A binder for cockroach (Blattodea) Centromere protein X had to solve a problem of mixed chemistry: covering a long stretch of leucines, valines and phenylalanines on the target's helices while also accommodating the polar side chains and exposed backbone in and around its loops.

Target sequence: MDIEGYDISKLTSKFKIEALREILKVHFVDSKTRITEDTLQLVAEVVRVLTTEATLRAGRQAHIEGMTEVRVSHVEKILPQLMLDFI

The starting design was a 74-residue minibinder with three helices: MSSDEPLTIEELIELLEDIAVEILIKAASSSDGSSLLSKLKKLAISQGMSEEDFEKDFAEFIRAVRESAKKKKS

Backbone model:
């Protein structure tokens, strides 16, 4: 998959806020903590931004290895640095 | 031995969305997350996000994540 031929920001703009709400509910299962709709929309925007960066890194990793398609192994290789950069 | 098949673009993005959520939750629960917030803020603003909205609403997200973590210790 040639990542440079895709408009990654458009693809990630379809991230569904309801899916994010369900994911966050799982993480808050032991708590009655709630977040506002404004905060949920902000978090969705941040997820889209971070996902775009991660996708571009995975594509570069595949390119470095001479491949035209991104594989799970490429994601695994960029994960440690991605986490160090943002955690 | 390892099955390493190509991902479609949709599969890749879905996988990385899940990972991104996990990264945000880990960063929000970390006591040393202030540098992450600065990097994410700069990236988000470069994508057109309001700085005021980011500071207000992302702080609320961090507070919510940390409150949930405290209750798990009880």
């Amino acid at each position: 998959m040639d990542i440079e031929g895709y408009d990654i920001s458009k693809l990630t703009s379809k991230f569904k806020i309801e899916a994010l709400r369900e994911i966050l509910k799982v993480h808050f299962v032991d708590s009655k903590t709630r977040i506002t709709e404004d905060t949920l929309q902000l978090v969705a925007e941040v997820v889209r931004v971070l996902t775009t960066e991660a996708t571009l890194r995975a594509g570069r990793q595949a390119h470095i290895e001479g491949m035209t398609e991104v594989r799970v192994s490429h994601v695994e290789k960029i994960l440690p640095q991605l986490m160090l950069d943002f955690i | 031995m390892s099955s390493d098949e190509p991902l479609t673009i949709e599969e890749l993005i879905e996988l990385l969305e899940d990972i991104a959520v996990e990264i945000l939750i880990k960063a929000a629960s970390s006591s040393d997350g202030s540098s992450l917030l600065s990097k994410l803020k700069k990236l988000a603003i470069s994508q057109g996000m309001s700085e005021e909205d980011f500071e207000k609403d992302f702080a609320e997200f961090i507070r919510a994540v940390r409150e949930s973590a405290k209750k798990k210790k009880s």

All structures here were computed, and every effect on binding was judged from a model of the interface, not measured. Each candidate was made by mutating the parent, the best binder up to that point, and was compared with it.

## Candidate 1: positions 65 and 72

Val65 to Tyr with Lys72 to Val scored below the parent and was dropped. In the binder's third helix, Tyr65 kept valine's contact with target Phe28 and also reached His27. Val72 lay against target Val29, whereas the lysine had only grazed His27 and Asp30. The binder's first helix meanwhile lost contacts with target Met1, Leu50 and Thr55, which may have outweighed the gains.

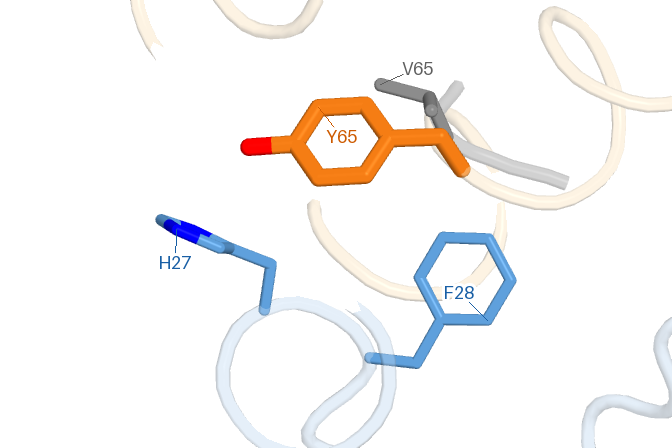
Val65 to Tyr beside target His27 and Phe28, with the old side chain gray, the new one orange and target residues blue. Each close-up shows one of several predicted models, with close polar atoms joined by dashes; the text counts only contacts that most of the models share.

## Candidate 2: positions 4 and 20

Asp4 to Asn with Ala20 to Ser left predicted binding essentially unchanged, and the parent stayed. In the binder's N-terminal loop, Asn4 preserved the hydrogen bonds to target Arg71, Val72 and Ser73, suggesting that they did not need a negative charge. In the first helix, Ser20 still touched target Leu50 and added a hydrogen bond to Thr51, without a net benefit for the pair.

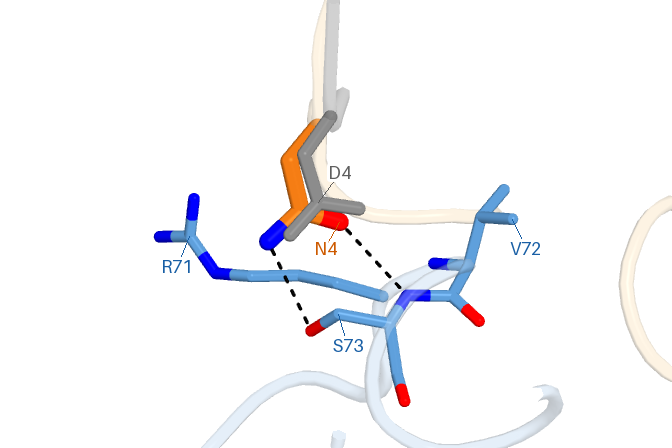
Asp4 to Asn beside target Arg71, Val72 and Ser73.

## Candidate 3: positions 21 and 40

Val21 to Ile and Leu40 to Met were together predicted to be tolerated, but were not kept. The larger Ile21 reached target Phe15 and Leu20 as well as valine's partners, Ile23 and Val47. In the binder's second helix, Met40 met target Val46 and Phe86 just as leucine had. Both sites apparently had room for another hydrophobic shape.

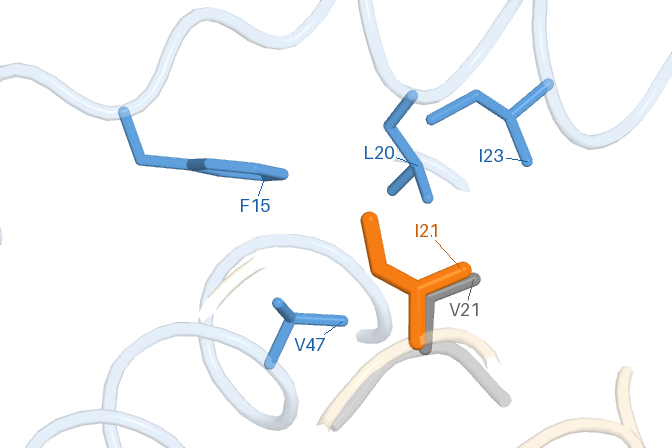
Val21 to Ile among target Phe15, Leu20, Ile23 and Val47.

## Candidate 4: position 49

With Met49 to Ile, computed binding went up, giving a new parent. This residue lay in the loop between the binder's second and third helices. Isoleucine kept the contacts with target Glu45 and Val46 and exchanged Leu42 for Val49. Binder Ile23 also gained target Phe86, and binder Phe58 gained Val43. A branched, less flexible side chain may have seated the loop better against the target helix.

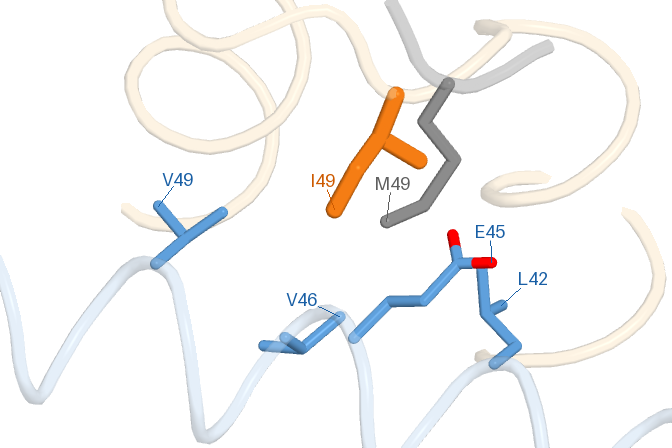
Met49 to Ile beside target Leu42, Glu45, Val46 and Val49.

## Candidate 5: positions 43 and 68

Predicted binding was reduced by Leu43 to Val with Ser68 to Gly, and both were discarded. From the second helix, Leu43 had spanned target Val49, Leu50, Glu53 and Phe86; the shorter valine reached only Val49. In the third helix, Gly68 gave up serine's hydrogen bond to the backbone of target His27 and most of its contact with Phe28. Glycine also tends to destabilize helices, so either mutation could have been responsible.

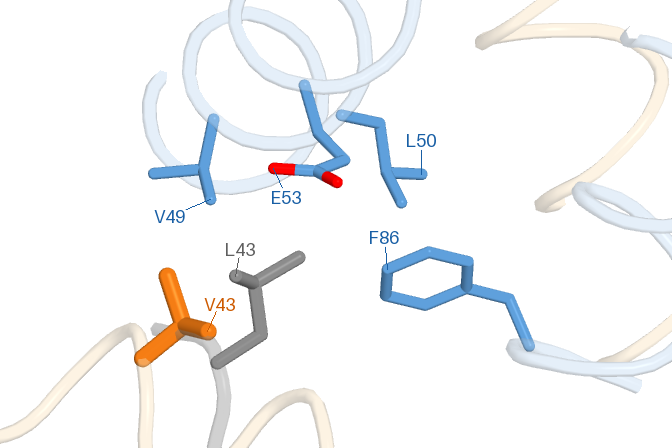
Leu43 to Val near target Val49, Leu50, Glu53 and Phe86.

## Candidate 6: positions 20 and 22

Ala20 to Asn with Glu22 to Ala scored above the parent and replaced it. Asn20 remained against target Leu50 and hydrogen-bonded to Thr51, a polar partner that alanine's methyl group could not satisfy. Glu22 had only brushed target His27, and Ala22 had no lasting contact. Serine had bonded to Thr51 in candidate 2 without a net gain, so that bond alone did not explain the result.

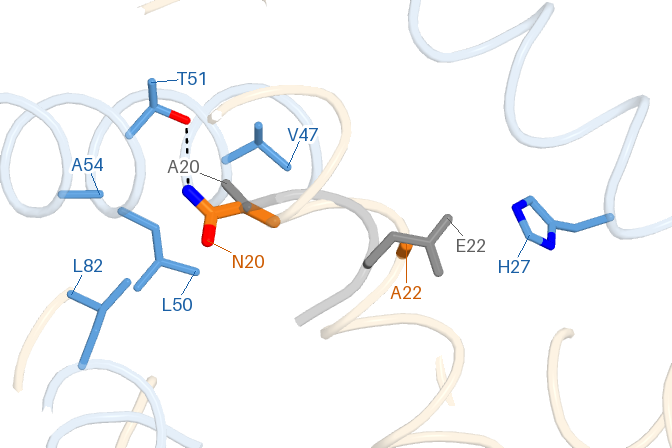
Ala20 to Asn and Glu22 to Ala, with target His27, Leu50 and Thr51 among the residues drawn.

## Candidate 7: positions 24 and 57

The combination of Leu24 to Ala and Asp57 to Glu was predicted to be damaging and was set aside. Shortening residue 24, in the first helix, removed its hydrophobic contact with target Leu50. In the third helix, Glu57 kept aspartate's contacts with target Asp38, Thr39 and Leu42 and hydrogen-bonded to both the side chain and backbone of Thr39, but brought its negative charge close to Asp38. This candidate could not distinguish lost packing from charge repulsion.

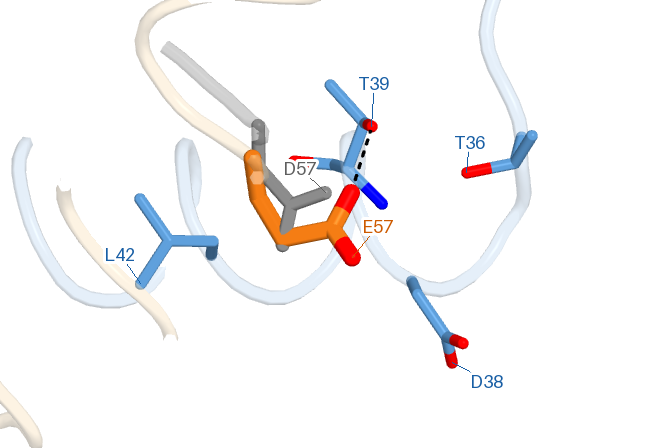
Asp57 to Glu beside target Thr36, Asp38, Thr39 and Leu42.

## Candidate 8: positions 24, 47 and 60

Leu24 to Ala, Gln47 to Met and Glu60 to Lys together scored far below the parent and were rejected. The binder could not be placed reliably, so the new contacts were unknown. In the parent, Leu24 had touched target Leu50, Gln47 had rested on Val49, and Glu60 had hydrogen-bonded to Thr39 and the backbone of Thr36. Lysine's side chain cannot accept hydrogen bonds as glutamate's does, which may have compounded the removal of the leucine.

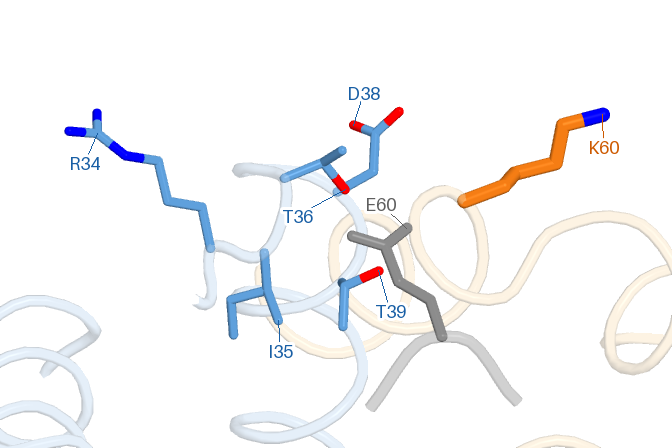
Glu60 to Lys near target Thr36, Asp38 and Thr39, with the candidate laid onto the parent's pose.

## Candidate 9: position 36

Leu36 to Ser scored level with the parent, which was retained. Leucine, in the binder's second helix, had leaned on the target's terminal Ile87. Serine touched both Phe86 and Ile87 of the target and hydrogen-bonded to the Ile87 backbone. At this edge, a polar contact seemed able to stand in for hydrophobic bulk.

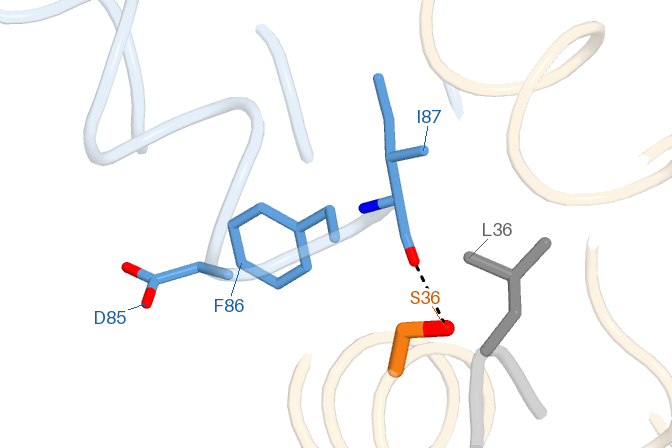
Leu36 to Ser beside target Asp85, Phe86 and Ile87, with the parent laid onto the new pose.

## Candidate 10: positions 6 and 57

Predicted binding was improved by Pro6 to Val with Asp57 to Glu, and this became the parent. Val6 lay against target Glu69 and Arg71 as proline had, while neighboring binder Glu5 gained a backbone hydrogen bond with target Val72. Removing the proline ring may have let the loop align with the target's backbone. Glu57 made the same contacts as in candidate 7, including the close approach to target Asp38, pointing to Ala24 as the likelier cause of that earlier loss.

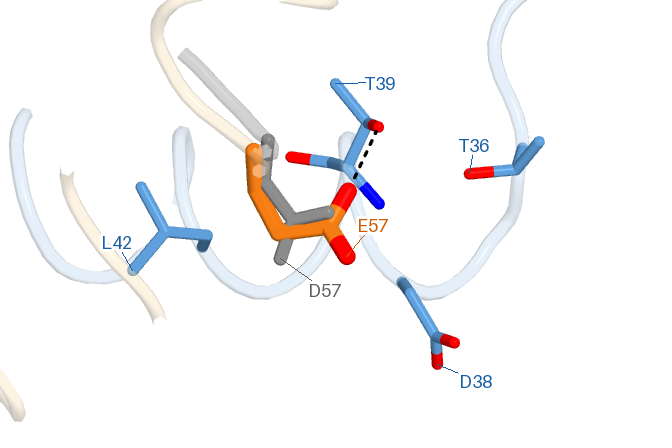
Asp57 to Glu near target Thr36, Asp38, Thr39 and Leu42.

## Candidate 11: position 47

Gln47 to Arg made no appreciable difference to computed binding and was not adopted. Arginine, in the second helix, retained glutamine's contact with target Val49 and formed a salt bridge with Glu53. Such pairs often yield little at a protein surface, because both charges must give up favorable interactions with water.

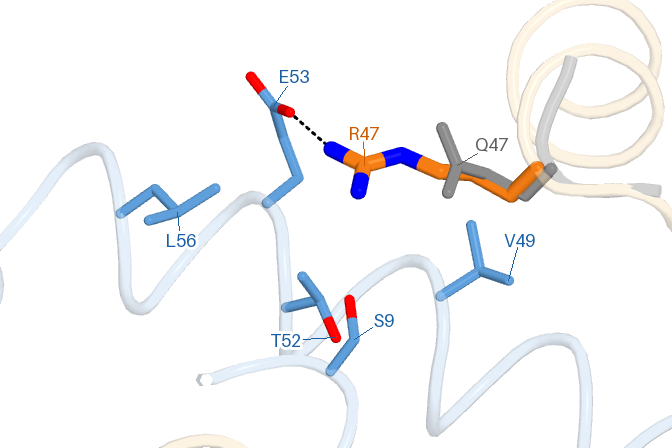
Gln47 to Arg, with target Val49 and Glu53 among the surrounding residues.

## Candidate 12: positions 8 and 13

Thr8 to Ser with Ile13 to Val was predicted to be tolerated, leaving the parent in place. Binder residue 8, just before the first helix, had no persistent target contact in either form. The smaller Val13 kept target Thr12 but let go of Leu11, a contact that seemed dispensable.

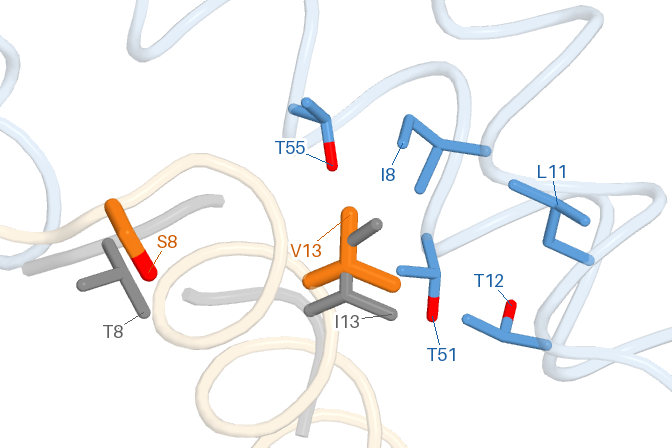
Ile13 to Val and Thr8 to Ser, with target Leu11 and Thr12 among the residues drawn.

## Candidate 13: positions 19 and 27

Computed binding went down with Ile19 to Leu and Ala27 to Ile, so neither was carried forward. Both sat in the first helix. Ile19 had packed against target Leu79, whereas leucine, the same size but differently branched, only skimmed Val75 and Leu79. Ile27 made firmer contact with target Ile87 than alanine had, and binder Lys72 lost a hydrogen bond to the backbone of target His27. Poorer fit at position 19 was a plausible cause, though it was not tested alone.

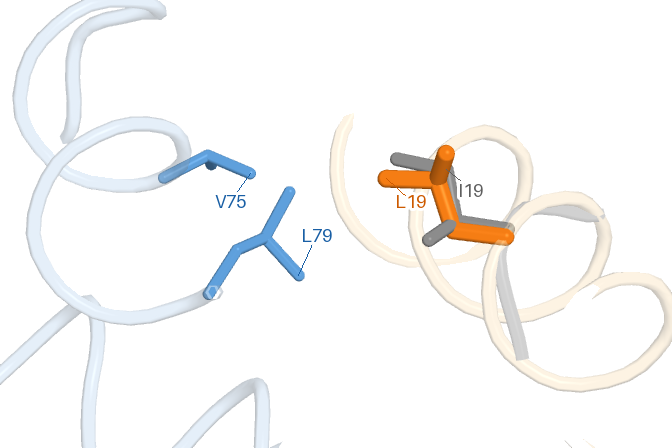
Ile19 to Leu beside target Val75 and Leu79.

## Candidate 14: positions 4, 47 and 68

Asp4 to Asn, Gln47 to Arg and Ser68 to Asp were jointly predicted to be advantageous, and all entered the new parent. Ser68 had touched target Phe28 and Thr33. Asp68 rested against Phe28 and Val29 and hydrogen-bonded to Thr33 and the backbone of Val29 and Asp30, as suits a carboxylate facing a loop's amide groups. Arg47 again paired with target Glu53. Asn4 lost aspartate's hydrogen bonds, but binder Ser3 picked up a backbone bond with target Ser73.

Since Asn4 and Arg47 had each appeared in neutral candidates, Asp68 was the likeliest contributor, although it was never isolated.

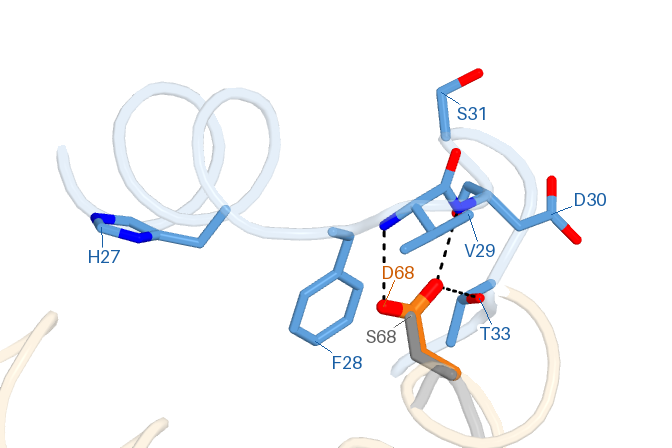
Ser68 to Asp beside target Phe28, Val29, Asp30 and Thr33.

## Candidate 15: position 35

After Ser35 to Phe, predicted binding was about the same, and the parent stood. Serine, in the second helix, had been only marginally in touch with target Ile87, and phenylalanine found no steady partner. The added hydrophobic surface apparently had nothing to cover.

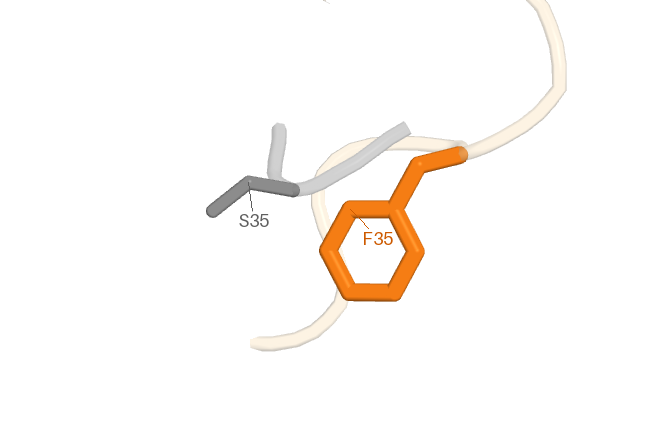
Ser35 to Phe, with the parent laid onto the new pose and no target residue near enough to draw.

## Candidate 16: positions 1 and 20

Met1 to Leu with Asn20 to Ser scored below the parent and was not kept. Binder Leu1 touched target Val72 as methionine had, and Ser20 retained the contact with Leu50 and hydrogen bonding to Thr51. Along the first helix, contacts with target Thr12, Thr55 and Leu79 were lost, while others formed with Val46, Leu50 and Leu82. The smaller serine may have let the helix settle differently, but the contacts gave no clear explanation.

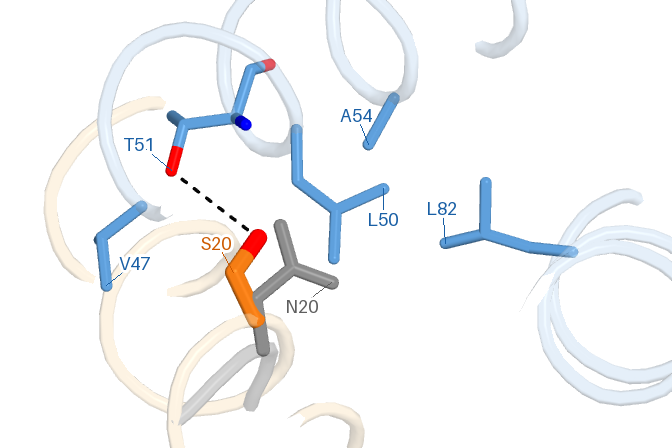
Asn20 to Ser near target Val47, Leu50, Thr51, Ala54 and Leu82.

## The resulting design

Candidate 14 was the best overall, scoring far above the start with a confidently predicted interface. It carried Asp4 to Asn, Pro6 to Val, Ala20 to Asn, Glu22 to Ala, Gln47 to Arg, Met49 to Ile, Asp57 to Glu and Ser68 to Asp.

Final sequence: MSSNEVLTIEELIELLEDINVAILIKAASSSDGSSLLSKLKKLAISRGISEEDFEKEFAEFIRAVREDAKKKKS

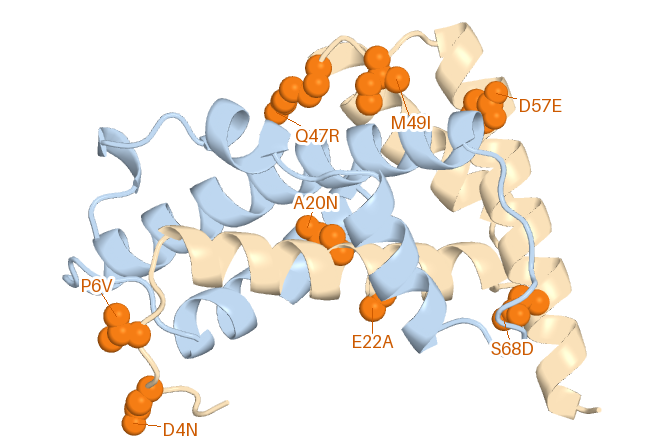
The whole final complex, with the target pale blue, the binder pale orange and side chains that differ from the start as orange spheres.

## What the target wanted

The predictions favored well-fitted hydrophobic side chains along the target's helices: binder Ile19 on target Leu79, Leu43 on Val49, Leu50 and Phe86, and Ile49 on Glu45 and Val46. Binder Phe54, Phe58 and Phe61, which were never varied, covered the stretch from target Leu42 to Val46. Only Ile49 was shown to be advantageous by itself.

At polar sites, the favored designs supplied hydrogen-bonding partners: binder Asn20 for target Thr51, Glu57 for Thr39, and Asp68 for the loop from Val29 to Thr33. They also paired the binder's N-terminal backbone with target Val70, Val72 and Ser73, with valine in place of proline at binder position 6.

The predictions argued against combinations that shortened binder Leu24 or Leu43, changed the branching of Ile19, or put Lys at 60, Tyr at 65 or Gly at 68, although each of these was seen only alongside other mutations. A lone salt bridge at binder position 47 or an aromatic ring at 35 brought no computed gain.